The target is a bacterial protein of the PF04343 family, or possibly one domain of it.

Target sequence: MTTFHAVNIRDDLKEGPAQGYRVLVDRMWPRGVKKDDAALDERRTDLAPSADLRTWWNHDPERFDEFAGRYEAELDESGTAKKFLAECAERDEVILLFGAGDREVNHAVVLERILNDLAG

Starting binder: DEEEEEEELKSYFLEVVAVFRRRVLGLPPNAPPEPIDIEEFSEWFERIFPDGDLELFVEFLRLYNQ

Predicted starting complex, target first:
């Protein structure tokens, strides 16, 4: 059974790499992070929310619940989350690395919930 | 692999430009291409993608505007 953990990439660099299969889930590379330092196993830009959804959301905490619902709908429509879960079937721990400054209000926290719910 | 990442990033740049054209400029999807004001794009980009690499996207935008 695979478990997913959202971890801020800058916290990870500072405190040492979280153990698991390490996947960056940002659409754009995080500012100030060197690729060699990140110790990624994979980068999945196809798991990030669309630019259109990001624009509508405008990082507004009051819209976060609706953002989460729309983001889940994007992942359901594309089938990308289910495909990624299947690709992780033999992994015990998957680390979803993200660059957003807000550790609680970001897409990776939503993705973590979605993937753990799908894994069951 | 850097070539694949650059190609994907350029593809994402075009997606971001399409969103800017539609949501900020109010252009229909079939509007002809036209140069984009770098200052206007930059202000919008920083608001929507605060962790994004603005300088890189401005470089892409300069090429796009040619």
């Amino acid at each position: 059974m695979t478990t997913f953990h959202a971890v801020n990439i800058r916290d990870d660099l500072k405190e040492g790499p979280a153990q698991g299969y390490r996947v960056l889930v940002d659409r754009m590379w995080p500012r100030g992070v060197k690729k060699d330092d990140a110790a990624l196993d994979e980068r999945r830009t196809d798991l990030a929310p669309s630019a259109d959804l990001r624009t509508w959301w405008n990082h507004d905490p009051e819209r976060f619940d609706e953002f989460a619902g729309r983001y889940e709908a994007e992942l359901d429509e594309s089938g990308t989350a289910k495909k990624f879960l299947a690709e992780c079937a033999e992994r015990d721990e998957v680390i979803l690395l993200f660059g957003a400054g807000d550790r609680e209000v970001n897409h990776a926290v939503v993705l973590e919930r979605i993937l753990n719910d799908l894994a069951g | 692999d850097e070539e694949e990442e650059e190609e994907e990033l350029k593809s994402y740049f075009l997606e971001v430009v399409a969103v800017f054209r539609r949501r900020v400029l109010g252009l229909p999807p079939n509007a002809p291409p036209e140069p984009i004001d770098i200052e206007e794009f930059s202000e919008w980009f920083e608001r929507i993608f605060p962790d994004g690499d603005l300088e890189l996207f401005v470089e892409f935008l300069r090429l796009y505007n040619q």

Every structure and outcome here comes from computational prediction, and none has been measured in an experiment.

The first step makes three replacements in the binder's first helix: E2R, E15L and R23L. Glu2 has no steady target contact, Glu15 rests on the target's Ala51, and Arg23 forms a salt bridge with its Asp52 while touching Thr55. The variant is classed as reducing predicted affinity. It has no reliable pose, so the responsible change is unclear, and the starting design remains the running best.

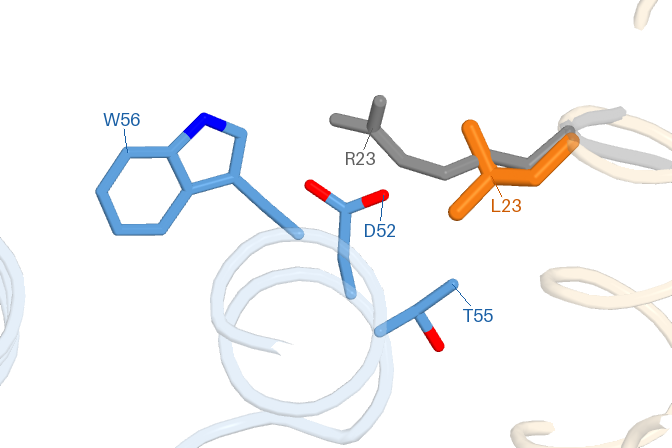
R23L, overlaid on the earlier pose near target Asp52, Thr55 and Trp56, with the old side chain gray, the new one orange and target residues blue. Throughout, dashed lines are the polar contacts of just the one model drawn; the discussion ignores those that don't recur across predictions.

Next come E40K and R47K, in the second helix. Glu40 makes no lasting contact, while Arg47 lies against the target's Asn58. This pair is annotated as preserving predicted affinity. Lys40 stays free and Lys47 only grazes target Asn58 and His59, suggesting that arginine's closer contact contributes little here. Neither replacement is kept.

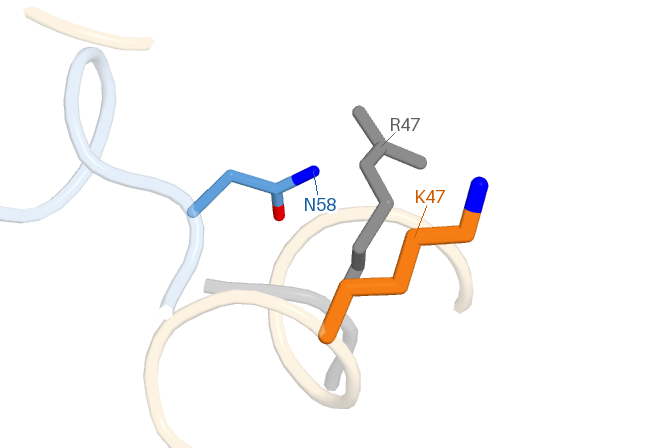
R47K beside the target's Asn58.

I48N and F57I alter two hydrophobic residues. Ile48 sits against target Arg54, Thr55 and Asn58, with a backbone hydrogen bond to His59, and Phe57 touches target Met28. Here's the takeaway: predicted binding deteriorates. No dependable pose emerges. Asparagine may be too polar to replace isoleucine, or the lost phenyl ring may matter.

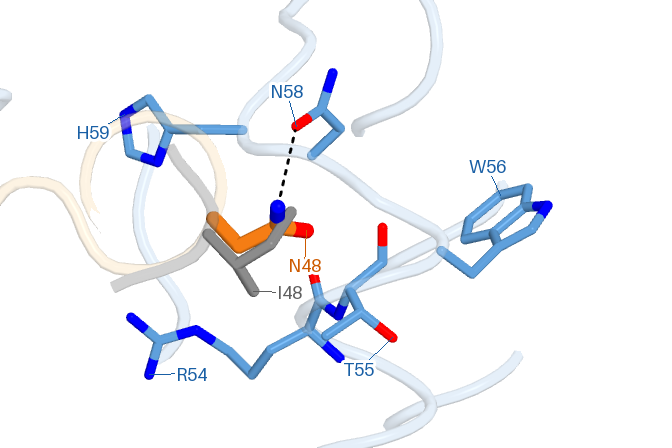
I48N among target residues Arg54, Thr55, Asn58 and His59.

S11Y and R23W add aromatic rings to the first helix. Ser11 has no regular partner, and Arg23 bridges to the target's Asp52 beside Thr55. The variant is flagged as probably looser than the running best in the prediction. Its placement is uncertain. Either bulky ring could be hard to accommodate, though no contacts are available to show it.

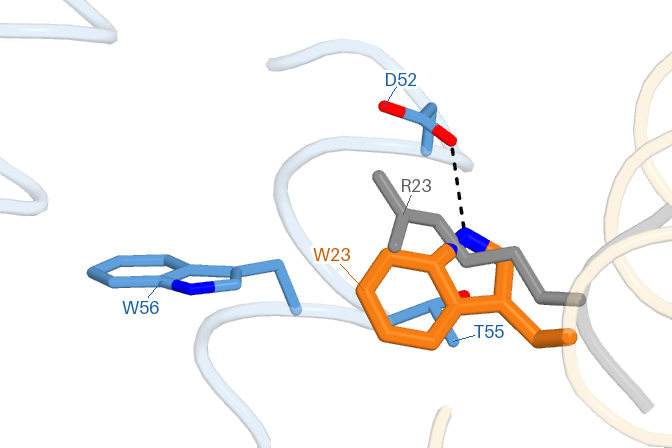
R23W near the target's Asp52, Thr55 and Trp56.

The next step pairs L9D with W44F. Leu9 has no stable hold on the target, and Trp44 leans on its Thr55. The predicted binding call is a large gain, making this the running best. Phe44 keeps the Thr55 contact with a smaller ring, while Asp9 just reaches the target's Arg43. An acid plausibly suits that positive neighborhood, but the two effects can't be separated.

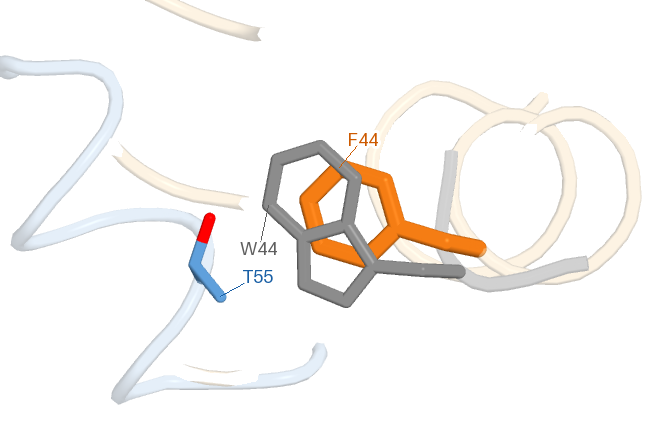
W44F against the target's Thr55.

V16A and D51Y follow. Val16 brushes the target's Ala51. The binder's loop residue Asp51 lies on target Gly99 and Ala100, hydrogen bonding to the backbone at Arg31 and Gly101. The modelled interface is likely far worse than that of the running best. The pose becomes unreliable. Tyrosine may be too large for aspartate's place, or alanine may weaken the binder's own packing.

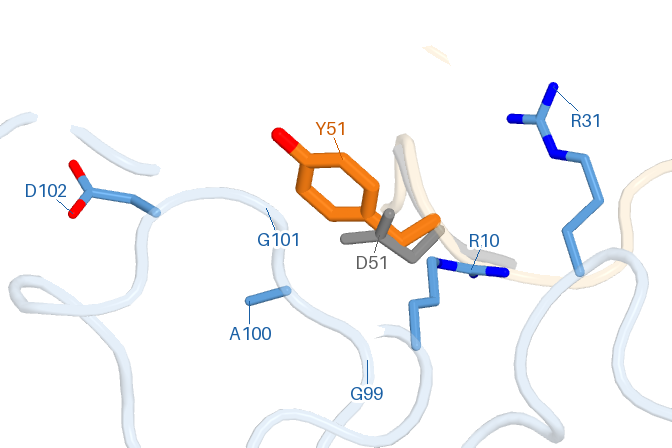
D51Y near target Arg31, Gly99, Ala100 and Gly101.

Y12H and V19K change the first helix again. Tyr12 nestles against target Arg27, Met28 and Ala51, and Val19 against Ala51, Asp52 and Thr55. The classification is a steep reduction in predicted affinity. The binder finds no convincing position. Histidine offers less hydrophobic surface than tyrosine, and lysine may be too long for valine's spot despite the nearby acid.

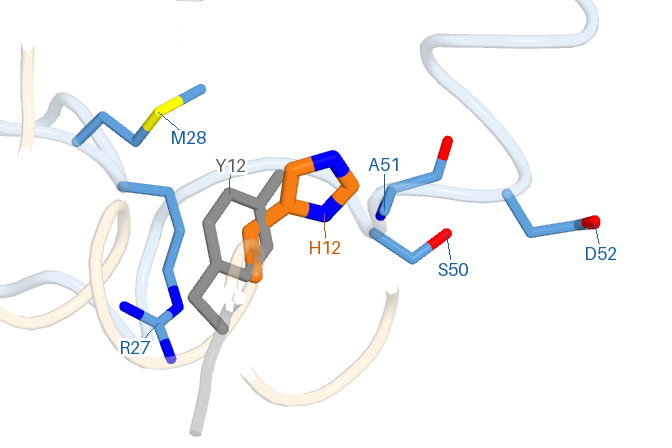
Y12H, overlaid on the earlier pose, with target Arg27, Met28 and Ala51.

V19I and D51E each add one carbon, at the valine touching target Ala51, Asp52 and Thr55 and at the aspartate beside target Gly99 to Gly101. The variant is annotated as lowering predicted affinity. Ile19 keeps valine's partners, while Glu51 gains a salt bridge to target Arg54 but loses the Gly101 hydrogen bond. Other contacts shift too, with binder Glu8 releasing target Arg27. The longer side chains may disturb the fit more than new charge pairs can repay.

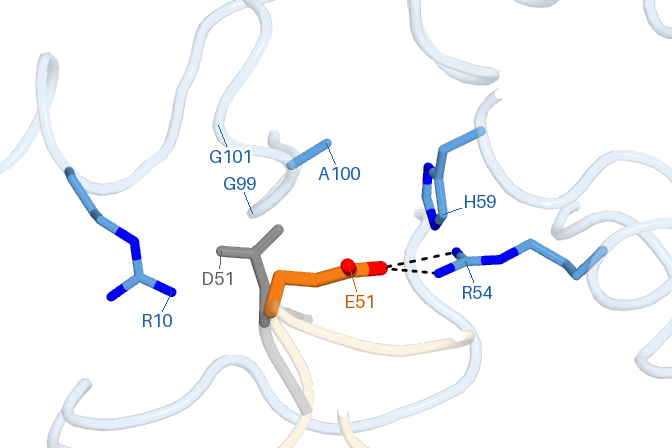
D51E with target Arg54, Gly99, Ala100 and Gly101.

Now come R22K and D53N. Arg22 forms a salt bridge with the target's Asp52, and Asp53, in the binder's loop, has no consistent contact. The takeaway is that predicted binding improves greatly, and both replacements join the running best. Lys22 keeps the bridge, and Asn53 lightly touches target Trp29 and Arg31. Farther away, binder Glu2 and Glu4 engage target Lys35, and Glu5 meets Trp29. Removing a loop charge may let the binder settle more closely.

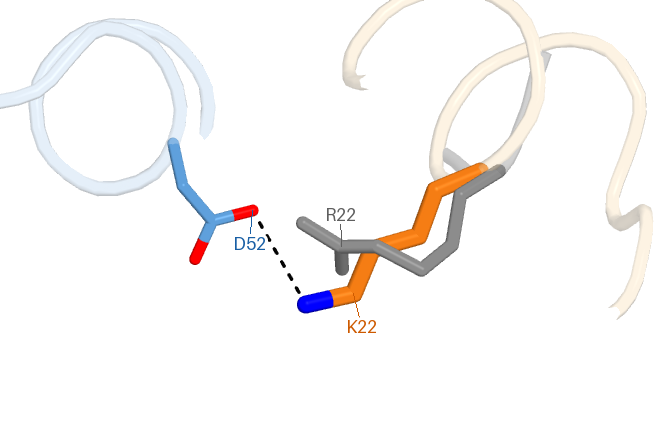
R22K beside the target's Asp52.

E4W and E15R replace two acids. Glu4 pairs with the target's Lys35, while Glu15 touches its Ala51 and hydrogen bonds to that residue's backbone. This one is flagged as probably much looser than the running best in the model. No trustworthy pose results. Both changes make the helix less negative, which may suit the target's nearby Lys35 and Arg27 poorly.

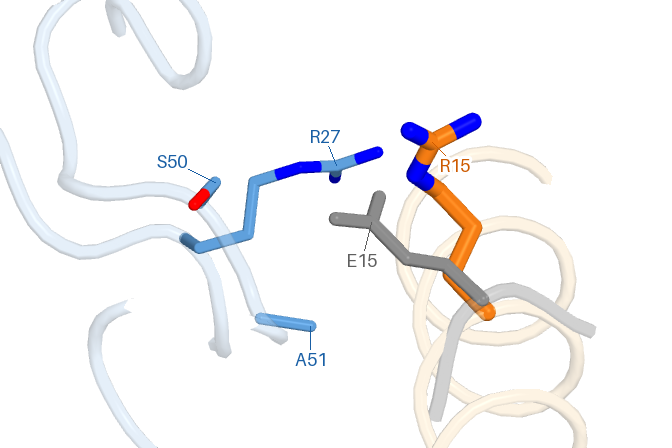
E15R near the target's Arg27, Ser50 and Ala51.

E2P and F57L act near opposite ends of the binder. Glu2 hydrogen bonds to the backbone of target Lys35, and Phe57 rests on target Met28. The computed binding call is a large loss. The complex has no well-defined arrangement. Proline cannot make glutamate's side-chain bond, and leucine, like isoleucine earlier, may be a poor substitute for the ring.

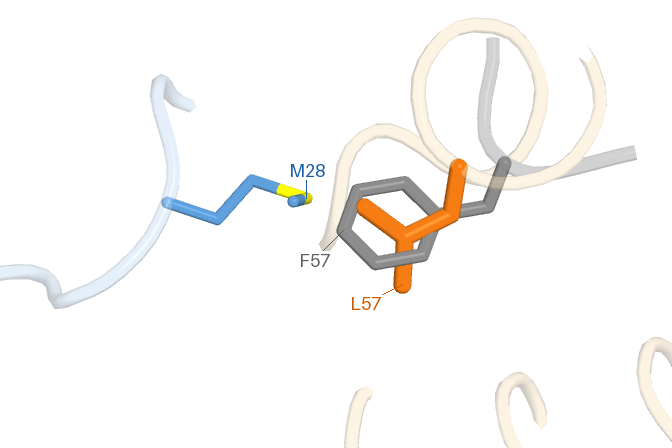
F57L next to the target's Met28.

The following step combines E5Q, F45L and P50A. Glu5 touches target Trp29 and forms salt bridges with Lys35 and Arg43. Phe45 contacts target Met28, and Pro50 lies on target His59 with a backbone hydrogen bond to Arg31. The predicted interface is likely much worse than the running best's. Gln5 only skims Arg43, Leu45 falls away from Met28, and Ala50 keeps just the backbone bond. The losses probably add up.

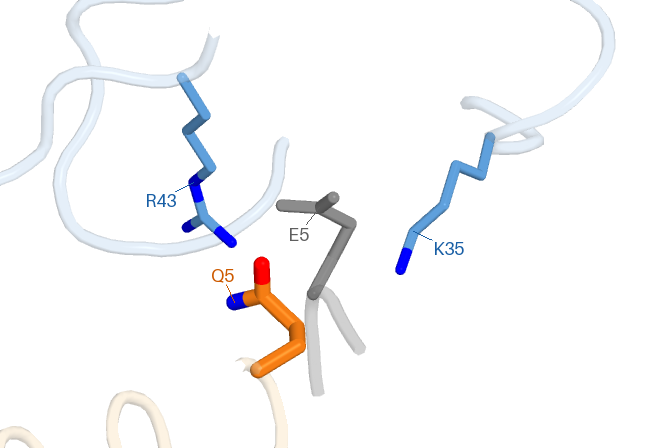
E5Q near target Lys35 and Arg43, with the old binder overlaid on the new pose.

E5D and Y12V shorten two side chains: the glutamate touching target Trp29, Lys35 and Arg43, and the tyrosine spanning target Arg27, Met28 and Ala51. The pair is classed as affinity-reducing in the prediction. Asp5 retains only the Lys35 bridge, and Val12 no longer reaches Ala51. Both positions appear to need length as well as suitable chemistry.

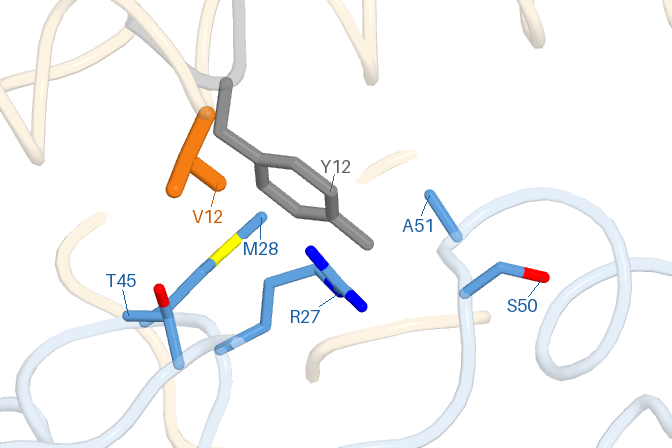
Y12V with the target's Arg27, Met28 and Ala51.

Next are E4M and P50E. Glu4 bridges to target Lys35, and Pro50 meets target His59 and, through its backbone, Arg31. The variant is annotated as sharply lowering predicted affinity. Met4 finds no partner, and Glu50 keeps the backbone bond but leaves His59. The binder's Asp51 also ends up near the target's like-charged Asp26. Losing proline's rigidity may let the loop slip.

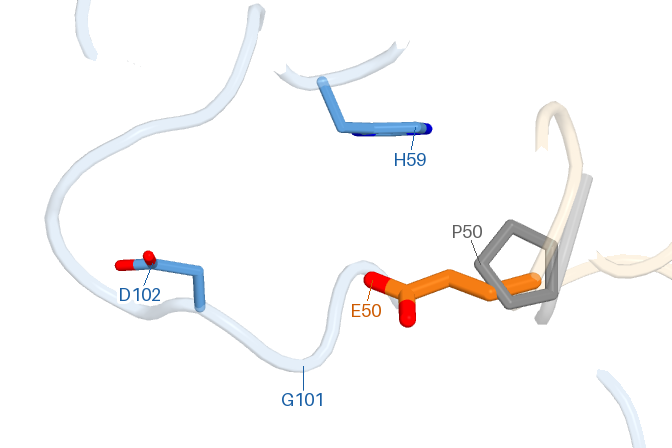
P50E near the target's His59, Gly101 and Asp102.

Y12F, V19S and R23F run along one face of the first helix. Tyr12 touches target Arg27, Met28 and Ala51, and Val19 touches Ala51, Asp52 and Thr55. Arg23 bridges to Asp52 and lies on the target's Thr55 and Trp56. Here's the takeaway: predicted binding improves, and all three enter the running best.

Phe12 keeps tyrosine's partners, so the hydroxyl seems dispensable. Ser19 hydrogen bonds to Asp52 and Thr55, and Phe23 covers both, perhaps offsetting the lost salt bridge. Binder Glu15 now pairs with target Arg27, while Glu2 and Glu4 release target Lys35. No single replacement can take the credit.

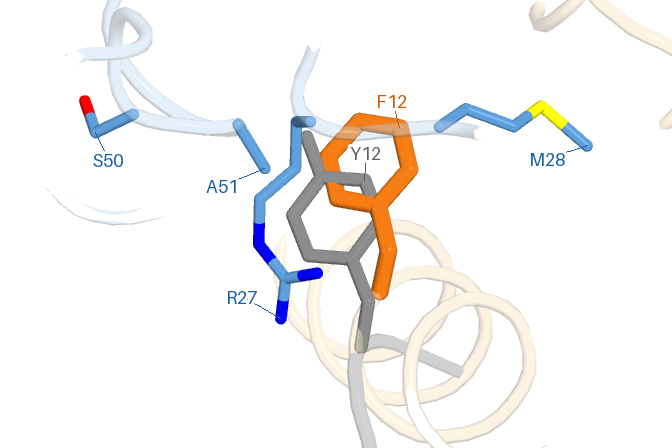
Y12F against the target's Arg27, Met28 and Ala51.

K22N and F57M replace the lysine paired with target Asp52 and the ring on target Met28. The variant is flagged as probably far looser than the running best, by prediction. It cannot be placed with confidence. Asparagine removes the remaining positive partner for Asp52, and methionine lacks phenylalanine's flat surface, so either could be responsible.

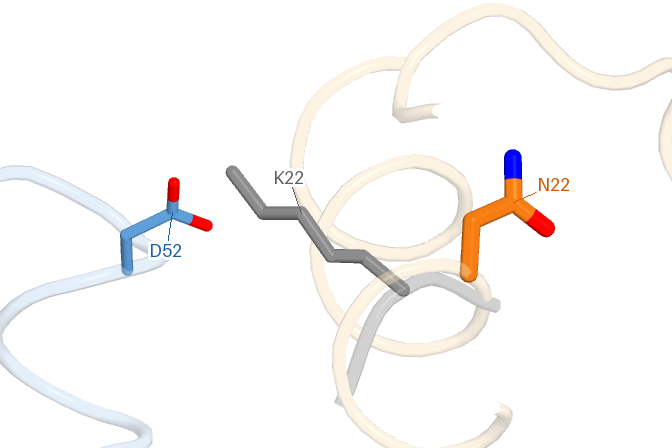
K22N, overlaid on the earlier pose, beside target Asp52.

E5K and F44P come next. Glu5 holds target Lys35 and Arg43 beside Trp29, while Phe44 sits on target Thr55. The predicted binding call is a heavy loss. No credible pose remains. Lysine would face two positive residues, and proline would probably disrupt the binder's second helix.

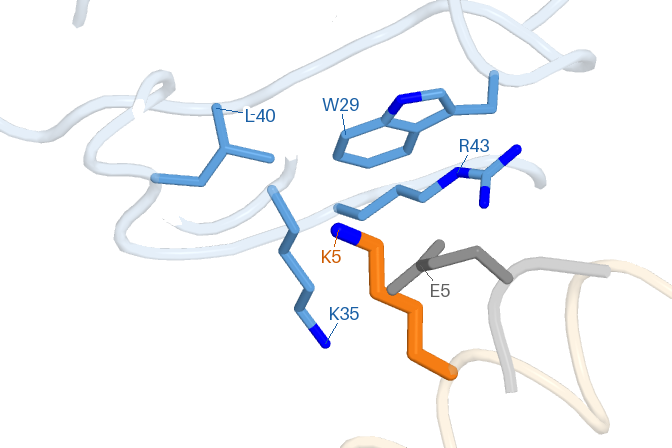
E5K, overlaid on the earlier pose, with target Trp29, Lys35 and Arg43.

E40R and N53D change a glutamate with no steady contact and an asparagine now resting on target Met28 and Arg31. The computed interface is likely worse than that of the running best. Arg40 stays unengaged, while Asp53 keeps Arg31 but loses Met28. Since lysine at position 40 seemed harmless earlier, the likelier cause is a charge beside the hydrophobic methionine.

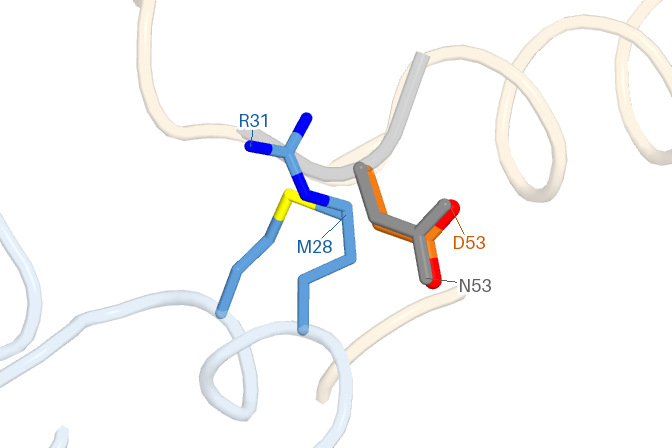
N53D with the target's Met28 and Arg31.

K22W, R47D and I48V arrive together. Lys22 pairs with target Asp52, Arg47 touches target Asn58 and hydrogen bonds to its backbone, and Ile48 lies on target Arg54 and Thr55. The classification is a large reduction in predicted affinity. There is no reliable pose to inspect. The changes give up a positive partner for Asp52, a hydrogen bond donor and some hydrophobic bulk, any of which could matter.

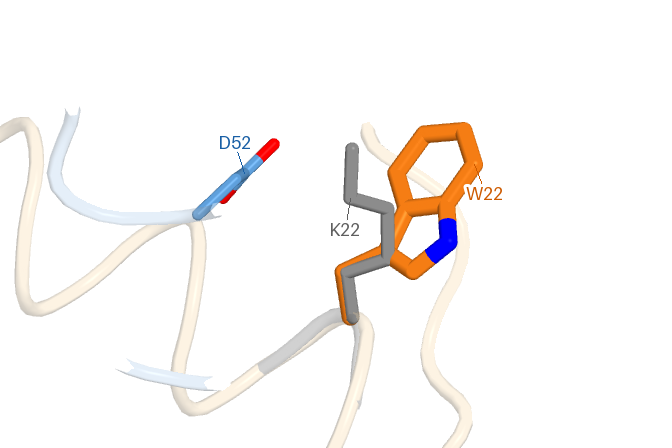
K22W, overlaid on the earlier pose, near target Asp52.

The best design overall carries L9D, W44F, R22K, D53N, Y12F, V19S and R23F. It is predicted to bind far better than the start, with a confidently modelled interface.

Final binder: DEEEEEEEDKSFFLEVVASFRKFVLGLPPNAPPEPIDIEEFSEFFERIFPDGNLELFVEFLRLYNQ

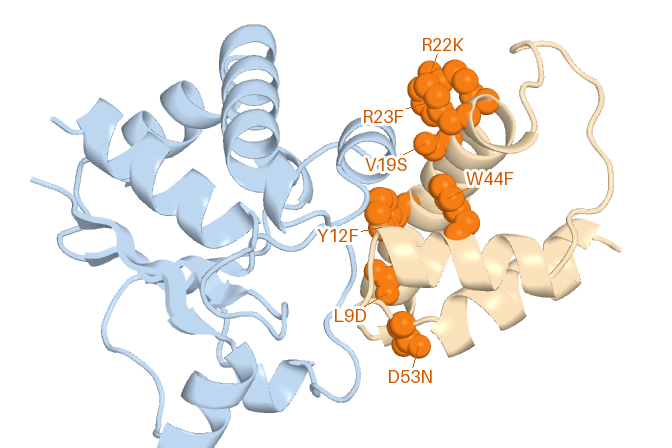
The whole final complex, with the target pale blue, the binder pale orange and side chains that differ from the start as orange spheres.

The predictions favor an acidic first half of the binder's first helix, with Glu5 and Asp9 facing the target's Lys35 and Arg43, and Glu8 and Glu15 facing its Arg27. Around target Met28, they favor aromatic rings at binder positions 12, 45 and 57, with neutral Asn53 alongside. Target Asp52 and Thr55 are well served by a positive residue at binder position 22, a small hydrogen-bonding serine at 19, and hydrophobic cover from Phe23, Phe44 and Ile48. In the binder's loop, Pro50 suits target His59, and short Asp51 fits beside target Ala100 and Gly101.

The predictions lean against shortening or neutralizing binder Glu5, reversing its charge, trading the rings around target Met28 for non-aromatic side chains, enlarging residue 51, or putting proline in the middle of a helix. Because every step changes several residues at once, these preferences are inferences from combinations.